Scientist: The target is a halobacterial output domain-containing protein from Haloferacales: MRNSQSRPIGDDECVSDAVMEAVAAASEQSPMALPPLGDSVDMEFVDQLFVPSTTIRSIRFSYAGHDIVLARDQIRVH

The starting antibody Fv, numbered sequentially along each chain, is: VH: EVQLVESGGALVQPGRSLRLSCAASGFTFSDYDMHWVRQAPGKGLEWVSGINDDGDSIGYADSVKGRFTISRDNAKNSLYLQVNSLRAEDTALYYCVKNLFKSNITVDDGIPLAYWGQGTLVTVSS VL: DIVMTQFPLSLPVTPGEPASISCRSSQSFLDDGGNIYVDWYLQKPGQSPQLLIYLTYIRASGVPDRFSGSGSGTDFTLKISRVEAEDVGVYYCMQNAYRPTFGQGTRLEIK

A model of the two together, with the target as the first chain:
């Protein structure tokens, strides 16, 4: 069974909240049950990656037992 | 604060061996890839070797392959470089270098070398 | 290996004026199609290299905002909007998507 899930990120949406919601959905847990995202990745750094002046496409990291691929407009959870 | 302190550099004759060491502190050593980079007097920078977080992926520059051995001891927060069969061209200041990101973080395949020690000088002279 | 070529090799600058250093890679993409990104280092006289810019664009912690990086494909640029005396040293570009390779260095001097 493939457990990969994809979730778009809204234009006005907080990226850290979107990641936590995507992982919560993939693991069938409340976002409040997840470990702090900041222990896995610095979200201030992530925000710097995706400003319009860069060509950076994605960051991959491990969070809450999942492999996360975070792109400018979507999140994939593996 | 990240600190990397190299030691073991010396003045030696060609053909001799040295063991370079790097004591790391201020971060979780076992989470990061580590490197050795050298700089010959008055010259630029040359990557020598790298080792991943658990030590099972290792790389060497062609100029040192077969003569140098990188290793790490995660229990002692230490990085090592065994430098054998030394040649005059190996004369350089050897830096211990830490990646910026943990080994499980990848940004479009870029891996910055963020933190450098002060270096340990190896001089090979007859 | 990817060759990194810097230009100029020597850069005399009047304090307060802008400076620009270029770096060119021998290929525009990795073998797997990924982009090449460049880090920039400053080695001040008598010191270890220090990271200025990584991933072509991102200032390292503590680096003044007068430093900026840009580039794409094979062409990469470090800019200093207003050179200060403390900026003297040798600047290196580097890629490390494979084995790390450095440019030959650009010596920035006050004229």
């Amino acid at each position: 069974m493939r457990n990969s899930q994809s979730r778009p990120i809204g234009d006005d949406e907080c990226v850290s909240d979107a990641v936590m919601e995507a992982v919560a959905a993939a693991s069938e847990q409340s976002p409040m049950a997840l470990p702090p995202l900041g222990d896995s990745v610095d979200m201030e750094f992530v925000d710097q990656l995706f400003v319009p002046s860069t060509t950076i496409r994605s960051i991959r990291f491990s969070y809450a037992g999942h492999d996360i691929v975070l792109a400018r407009d979507q999140i994939r959870v593996h | 604060e990240v600190q990397l302190v190299e030691s073991g550099g010396a003045l030696v004759q060609p053909g001799r061996s040295l063991r370079l060491s790097c004591a790391a502190s201020g971060f979780t050593f076992s989470d990061y890839d580590m490197h050795w980079v050298r700089q010959a007097p008055g010259k630029g920078l040359e990557w020598v070797s790298g080792i991943n977080d658990d030590g099972d992926s290792i790389g060497y520059a062609d100029s040192v392959k077969g003569r140098f051995t990188i290793s790490r001891d995660n229990a002692k927060n230490s990085l090592y470089l065994q430098v054998n069969s030394l040649r005059a061209e190996d004369t350089a200041l050897y830096y211990c270098v830490k990646n910026l990101f943990k080994s499980n973080i990848t940004v479009d395949d870029g891996i910055p070398l963020a933190y450098w020690g002060q270096g340990t000088l190896v001089t090979v002279s007859s | 290996d990817i060759v990194m070529t810097q230009f100029p090799l020597s850069l005399p600058v009047t304090p307060g004026e802008p400076a620009s250093i270029s770096c060119r890679s021998s290929q525009s993409f990795l073998d797997d199609g990924g982009n090449i990104y460049v880090d920039w280092y400053l080695q001040k006289p008598g010191q270890s290299p220090q990271l200025l810019i990584y991933l072509t664009y991102i200032r390292a912690s503590g680096v003044p905002d007068r430093f900026s990086g840009s580039g794409s494909g094979t062409d990469f640029t470090l800019k200093i909007s207003r050179v200060e005396a403390e900026d003297v040293g040798v600047y290196y570009c580097m890629q490390n998507a494979y084995r790390p390779t450095f440019g030959q260095g650009t010596r920035l001097e006050i004229k």

These structures are modeled, so every effect on binding is a prediction rather than a measurement.

What happens with VH D108->W, VL Y54->H and VL L55->M?

Colleague: Predicted binding is reduced. In the starting template, VH D108 in CDR-H3 hydrogen-bonds to target R57 and S58, VL Y54 rests against target F45, and VL L55 grazes the target. The variant cannot be placed reliably. Tryptophan may disrupt the aspartate's bonds, but any of the swaps could contribute.

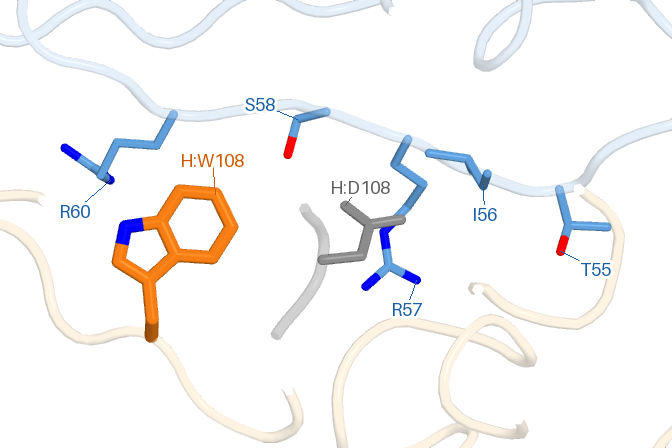
VH D108->W overlaid on the template's pose near target R57 and S58, with the old side chain gray, the new orange and the target blue. Each close-up shows one of several predicted models, with close polar atoms joined by dashes; the text counts only contacts that most of the models share.

Scientist: How about VH N104->D with VH V107->M?

Colleague: The pair is predicted to be deleterious, and its placement is uncertain. VH N104 only brushes target R60 through S62, whereas VH V107 nestles among target F45, L49 and I59. The longer methionine might fit that hydrophobic patch poorly.

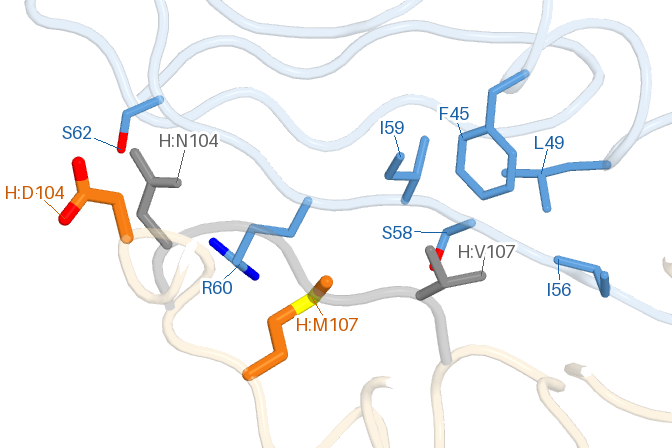
VH V107->M and N104->D overlaid on the template's pose near target F45, L49, I59 and S62.

Scientist: And VH D108->S alone?

Colleague: Predicted binding is reduced, with no dependable pose. Serine is shorter and uncharged, so it probably cannot reproduce the carboxylate's hydrogen bonds to the backbone of target R57 and S58.

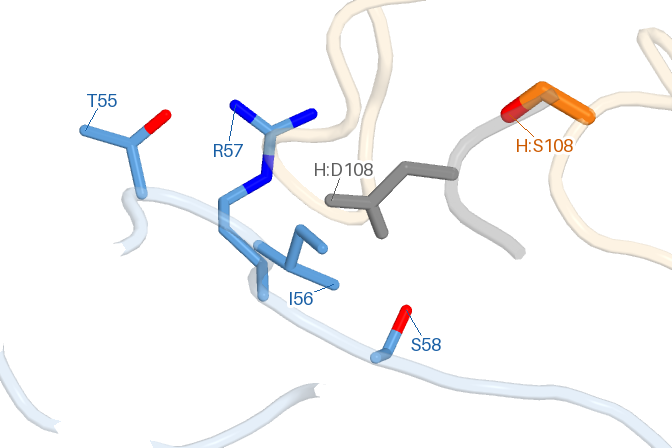
VH D108->S overlaid on the template's pose beside target T55 through S58.

Scientist: What about VH K102->R, VH T106->L and VL Y54->R?

Colleague: That step is predicted to be deleterious, leaving the geometry unresolved. VH K102 has no persistent contact, and VH T106 pairs with target R60 backbone to backbone. Replacing the VL Y54 ring with a charged chain beside target F45 is one plausible cost.

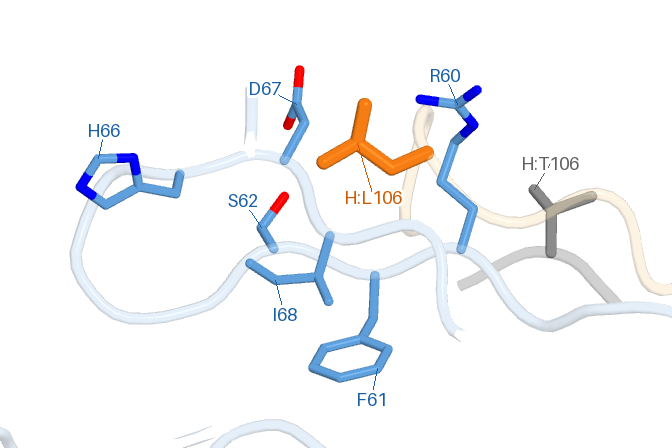
VH T106->L overlaid on the template's pose near target R60, F61 and S62.

Scientist: What do VL N35->Y and VL A97->S do?

Colleague: They improve predicted binding, and both enter the template. In CDR-L1, VL N35 merely skims target T55 and R57, while tyrosine lies against both, though VL I58 loses contact with target L49. VL 97 makes no lasting contact either way. The ring's broader surface is the likelier explanation, but it isn't tested separately.

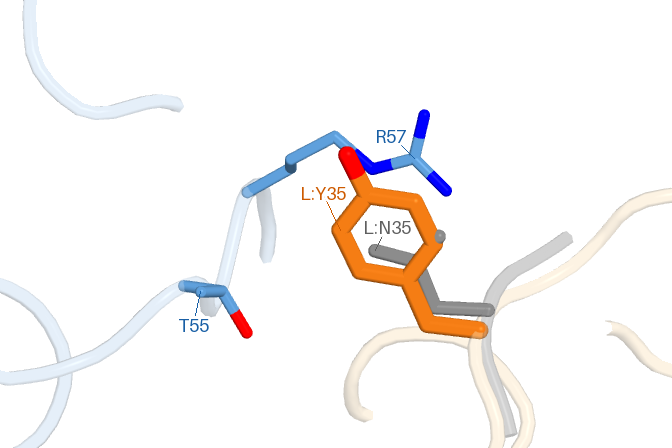
VL N35->Y beside target T55 and R57.

Scientist: Nearby, what about VL Y37->I?

Colleague: This swap reduces predicted binding and yields no trustworthy pose. VL Y37 leans on target I56. Isoleucine is also hydrophobic, but its branch next to the backbone may be an awkward shape here.

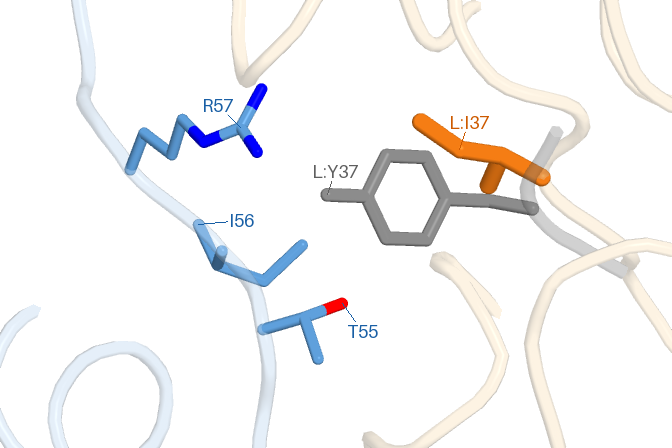
VL Y37->I near target T55, I56 and R57.

Scientist: Suppose we combine VH I105->V, VH T106->G and VL Y54->F?

Colleague: Predicted binding is sharply reduced, and the arrangement becomes uncertain. Valine may shorten the reach of VH 105 to target I59, glycine may loosen the backbone pairing with target R60, and phenylalanine removes the hydroxyl from the ring touching target F45. Their effects can't be separated.

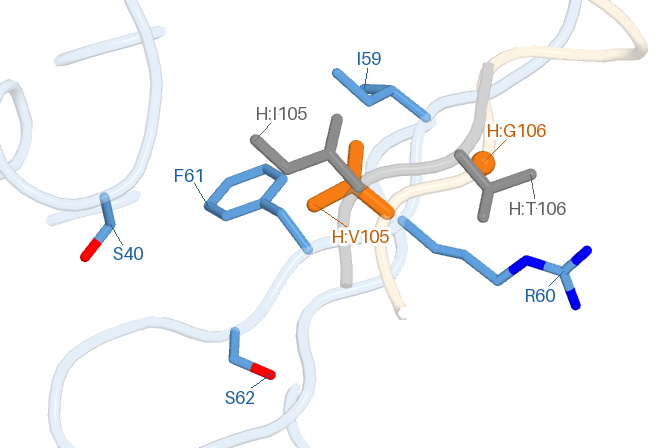
VH I105->V and T106->G near target I59 through S62.

Scientist: How do VH F101->W and VL Y54->W fare?

Colleague: They are predicted to be strongly deleterious. Both original rings, one from CDR-H3 and one from the VL framework, press on F45 in a target helix. Two larger rings could crowd it, although there is no reliable pose to confirm that.

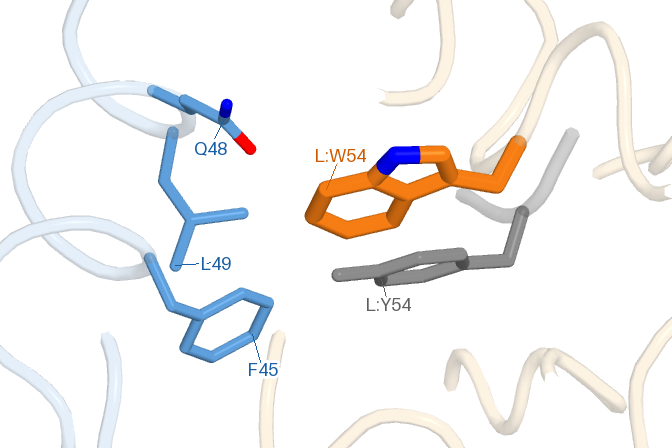
VL Y54->W near target F45, Q48 and L49.

Scientist: And VH I105->W with VL Y37->T?

Colleague: Predicted binding is greatly reduced, without a credible pose. Tryptophan may be too bulky where VH I105 meets target I59. Threonine, meanwhile, offers target I56 less hydrophobic surface than VL Y37 does, and branches near the backbone as isoleucine does.

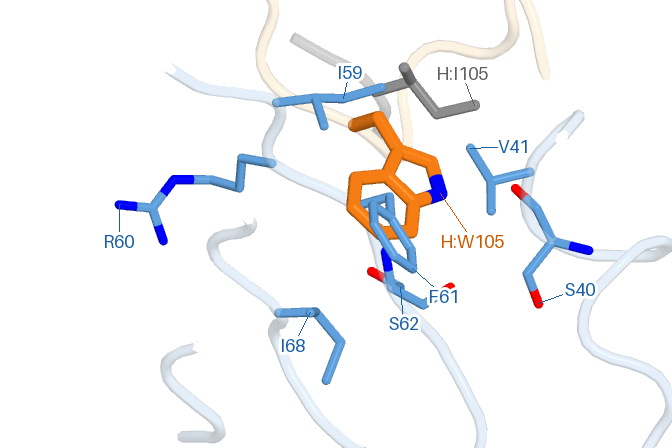
VH I105->W overlaid on the template's pose near target S40, V41, I59 and F61.

Scientist: What comes of VH T106->V and VL G34->M?

Colleague: Together they reduce predicted binding and leave the placement in doubt. Valine could in principle keep the backbone bond to target R60, and VL G34 hardly reaches target R57, so the contacts explain little. Losing glycine might strain CDR-L1.

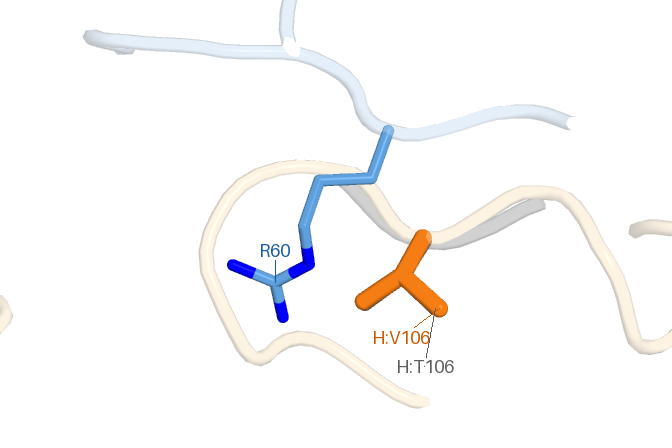
VH T106->V beside target R60.

Scientist: What about VH T106->A, VL Y54->H and VL Y57->F?

Colleague: Predicted binding is much reduced, with no settled pose. VL Y57 in CDR-L2 lies against target T54 and I56 and hydrogen-bonds to target T55. Phenylalanine lacks the hydroxyl for such bonds, a likely cost, though the swaps facing target R60 and F45 may add to it.

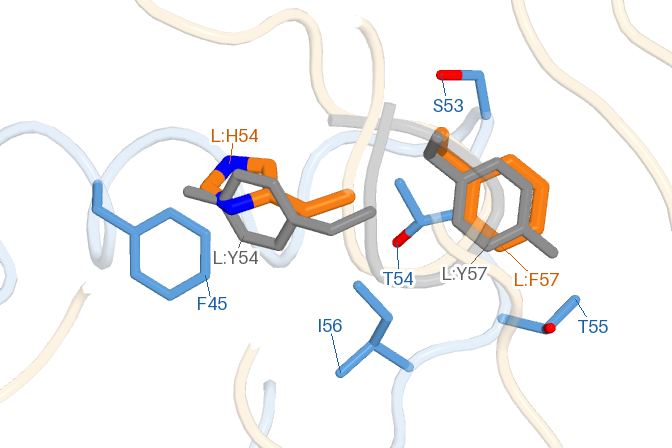
VL Y57->F and Y54->H near target F45 and T54 through I56.

Scientist: What does VL Y37->L give?

Colleague: It is predicted to be beneficial and joins the template. The contacts don't show why: leucine has no consistent contact where tyrosine touched target I56, and VL Y35 loses target T55. Leucine branches farther from the backbone than isoleucine or threonine, so perhaps it sits more comfortably among the loops.

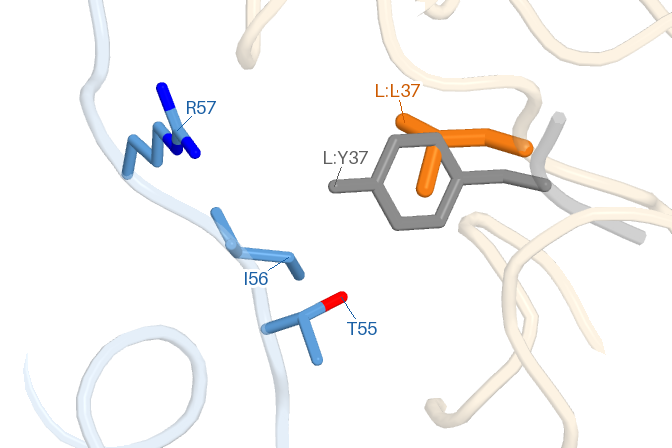
VL Y37->L near target T55, I56 and R57.

Scientist: And VL Y54->H by itself?

Colleague: Predicted binding is reduced. Histidine still touches target F45, but its smaller, more polar ring probably makes a poorer partner than tyrosine. Keeping a contact doesn't guarantee keeping its quality.

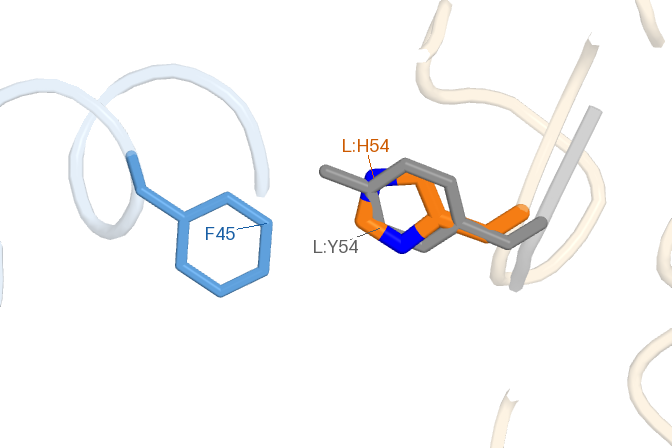
VL Y54->H beside target F45.

Scientist: How about VH K102->H, VH V107->W and VL D32->W?

Colleague: The combination is predicted to be highly deleterious and cannot be positioned with confidence. VH K102 only grazes target D39, and VL D32 has no regular contact. Suspicion falls on VH 107, where tryptophan may overfill the space among target F45, L49 and I59.

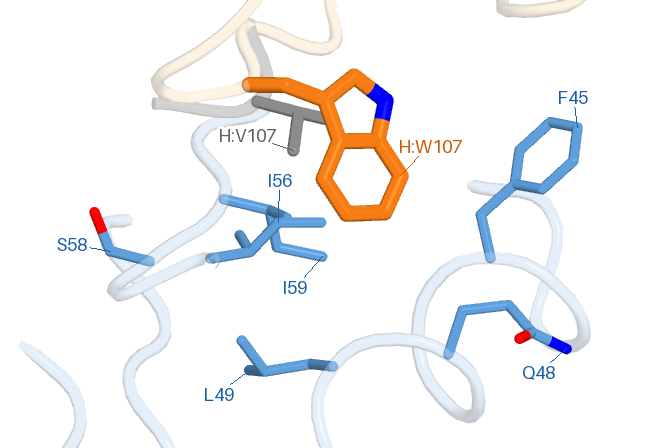
VH V107->W near target F45, L49, I56 and I59.

Scientist: What happens with VH L113->G, VL Y35->R and VL Y98->K?

Colleague: Predicted binding is reduced. VL Y35 rests on target R57 and hydrogen-bonds to it, whereas arginine touches target T55 instead. VL L37 gains target I56, but VH N104 loses its packing against target S62, and VH D108 loses a hydrogen bond to target S58. Neither VH 113 nor VL 98 holds a target contact before or after, so any effect from them is probably indirect.

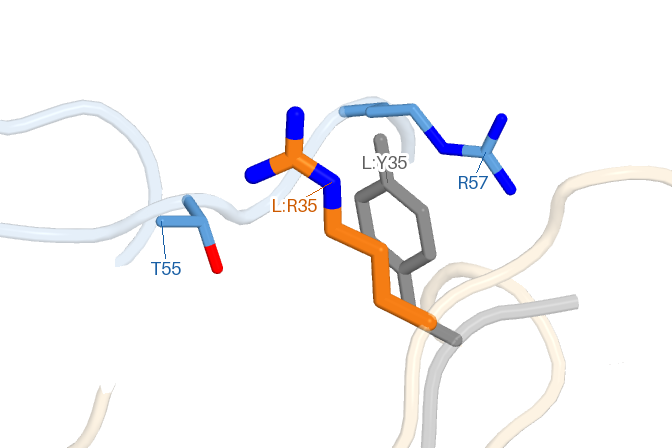
VL Y35->R near target T55 and R57.

Scientist: And VH T106->R, VH D108->E and VL Y35->K?

Colleague: Predicted binding is essentially unchanged, so the template stays. VH R106 keeps the backbone bond to target R60. VH E108 loses target I56 and S58, but still bonds to the backbone of target R57 and adds a salt bridge with it. VL K35 trades target R57 for contact and a hydrogen bond with target T55. Gains and losses may cancel.

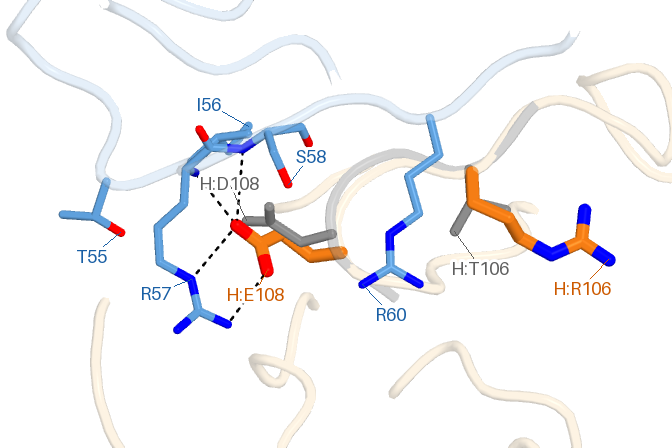
VH D108->E and T106->R near target R57, S58 and R60.

Scientist: What about VH N104->D, VH G110->A and VL Y98->E?

Colleague: This step is predicted to be beneficial, and all three carry forward. VH D104 touches and hydrogen-bonds to target S62 just as asparagine does, and VL Y35 regains target T55. The other two positions stay out of steady contact. Alanine might stiffen CDR-H3, and added negative charge might suit target R57 and R60, but no swap is isolated. VH N104->D also accompanied V107->M in an unfavorable step, so context matters.

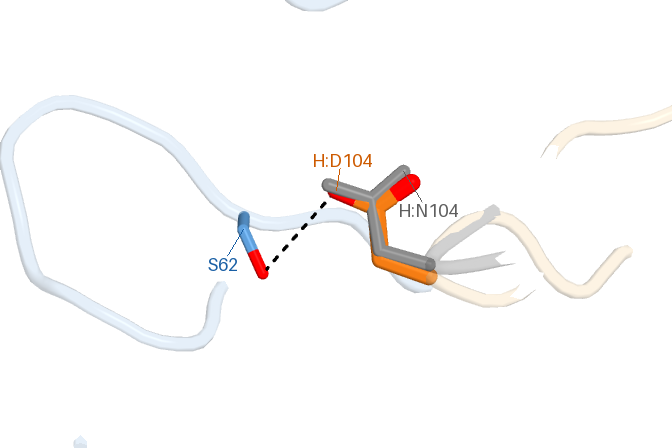
VH N104->D beside target S62.

Scientist: What do VH D53->N and VL D32->S do?

Colleague: They are predicted to be neutral and aren't kept. Neither position, in CDR-H2 or CDR-L1, engages the target consistently before or after, which may be why removing both charges matters little.

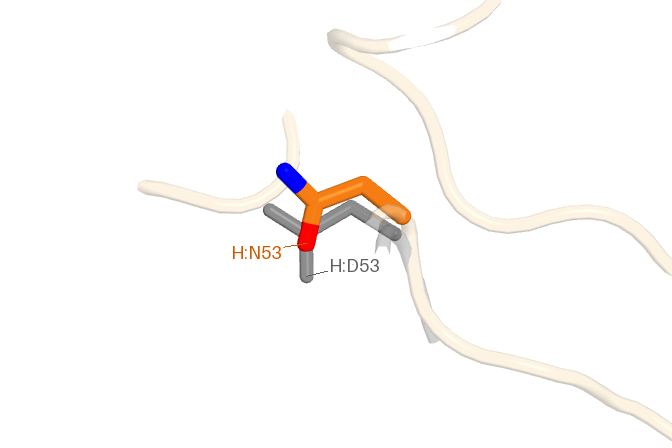
VH D53->N, with no target residue close enough to draw.

Scientist: Which design comes out best overall?

Colleague: The template carrying VH N104->D and G110->A with VL N35->Y, Y37->L, A97->S and Y98->E. Its predicted binding is greatly improved over the start, and the modeled interface is moderately confident. Its sequence is: VH: EVQLVESGGALVQPGRSLRLSCAASGFTFSDYDMHWVRQAPGKGLEWVSGINDDGDSIGYADSVKGRFTISRDNAKNSLYLQVNSLRAEDTALYYCVKNLFKSDITVDDAIPLAYWGQGTLVTVSS VL: DIVMTQFPLSLPVTPGEPASISCRSSQSFLDDGGYILVDWYLQKPGQSPQLLIYLTYIRASGVPDRFSGSGSGTDFTLKISRVEAEDVGVYYCMQNSERPTFGQGTRLEIK

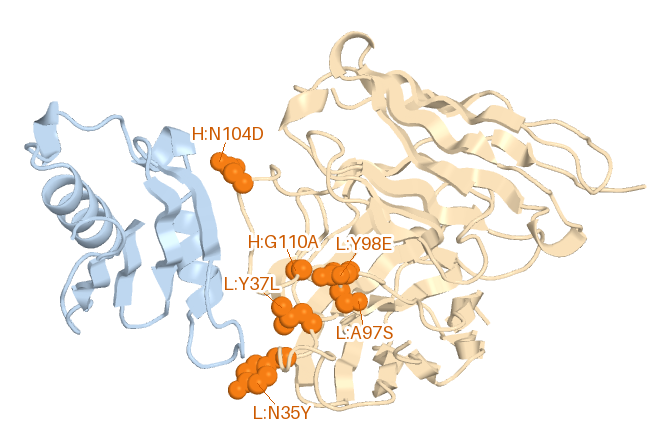
The final complex, with the target pale blue, the binder pale orange and the side chains that differ from the start as orange spheres.

Scientist: So what does this target want from a binder?

Colleague: The predictions favor closely fitted hydrophobic side chains around target F45, L49 and I59: VH F101, I105 and V107, with VL Y54. Along the adjoining target strand and loop, they favor backbone pairing from VH T106 to R60, a hydrogen-bonding side chain at VH 104 for S62, and a carboxylate at VH 108 for R57 and S58. VL Y35 covers target T55 and R57, and VL Y57 hydrogen-bonds to T55. VL L37 and L55 both meet target I56 in the final model.

They disfavor serine at VH 108, isoleucine at VL 37 and histidine at VL 54, each tested alone. Tryptophan in the hydrophobic core, trimming VH 105 or 106, and removing the VL Y57 hydroxyl also look best avoided, though that evidence comes only from combined swaps.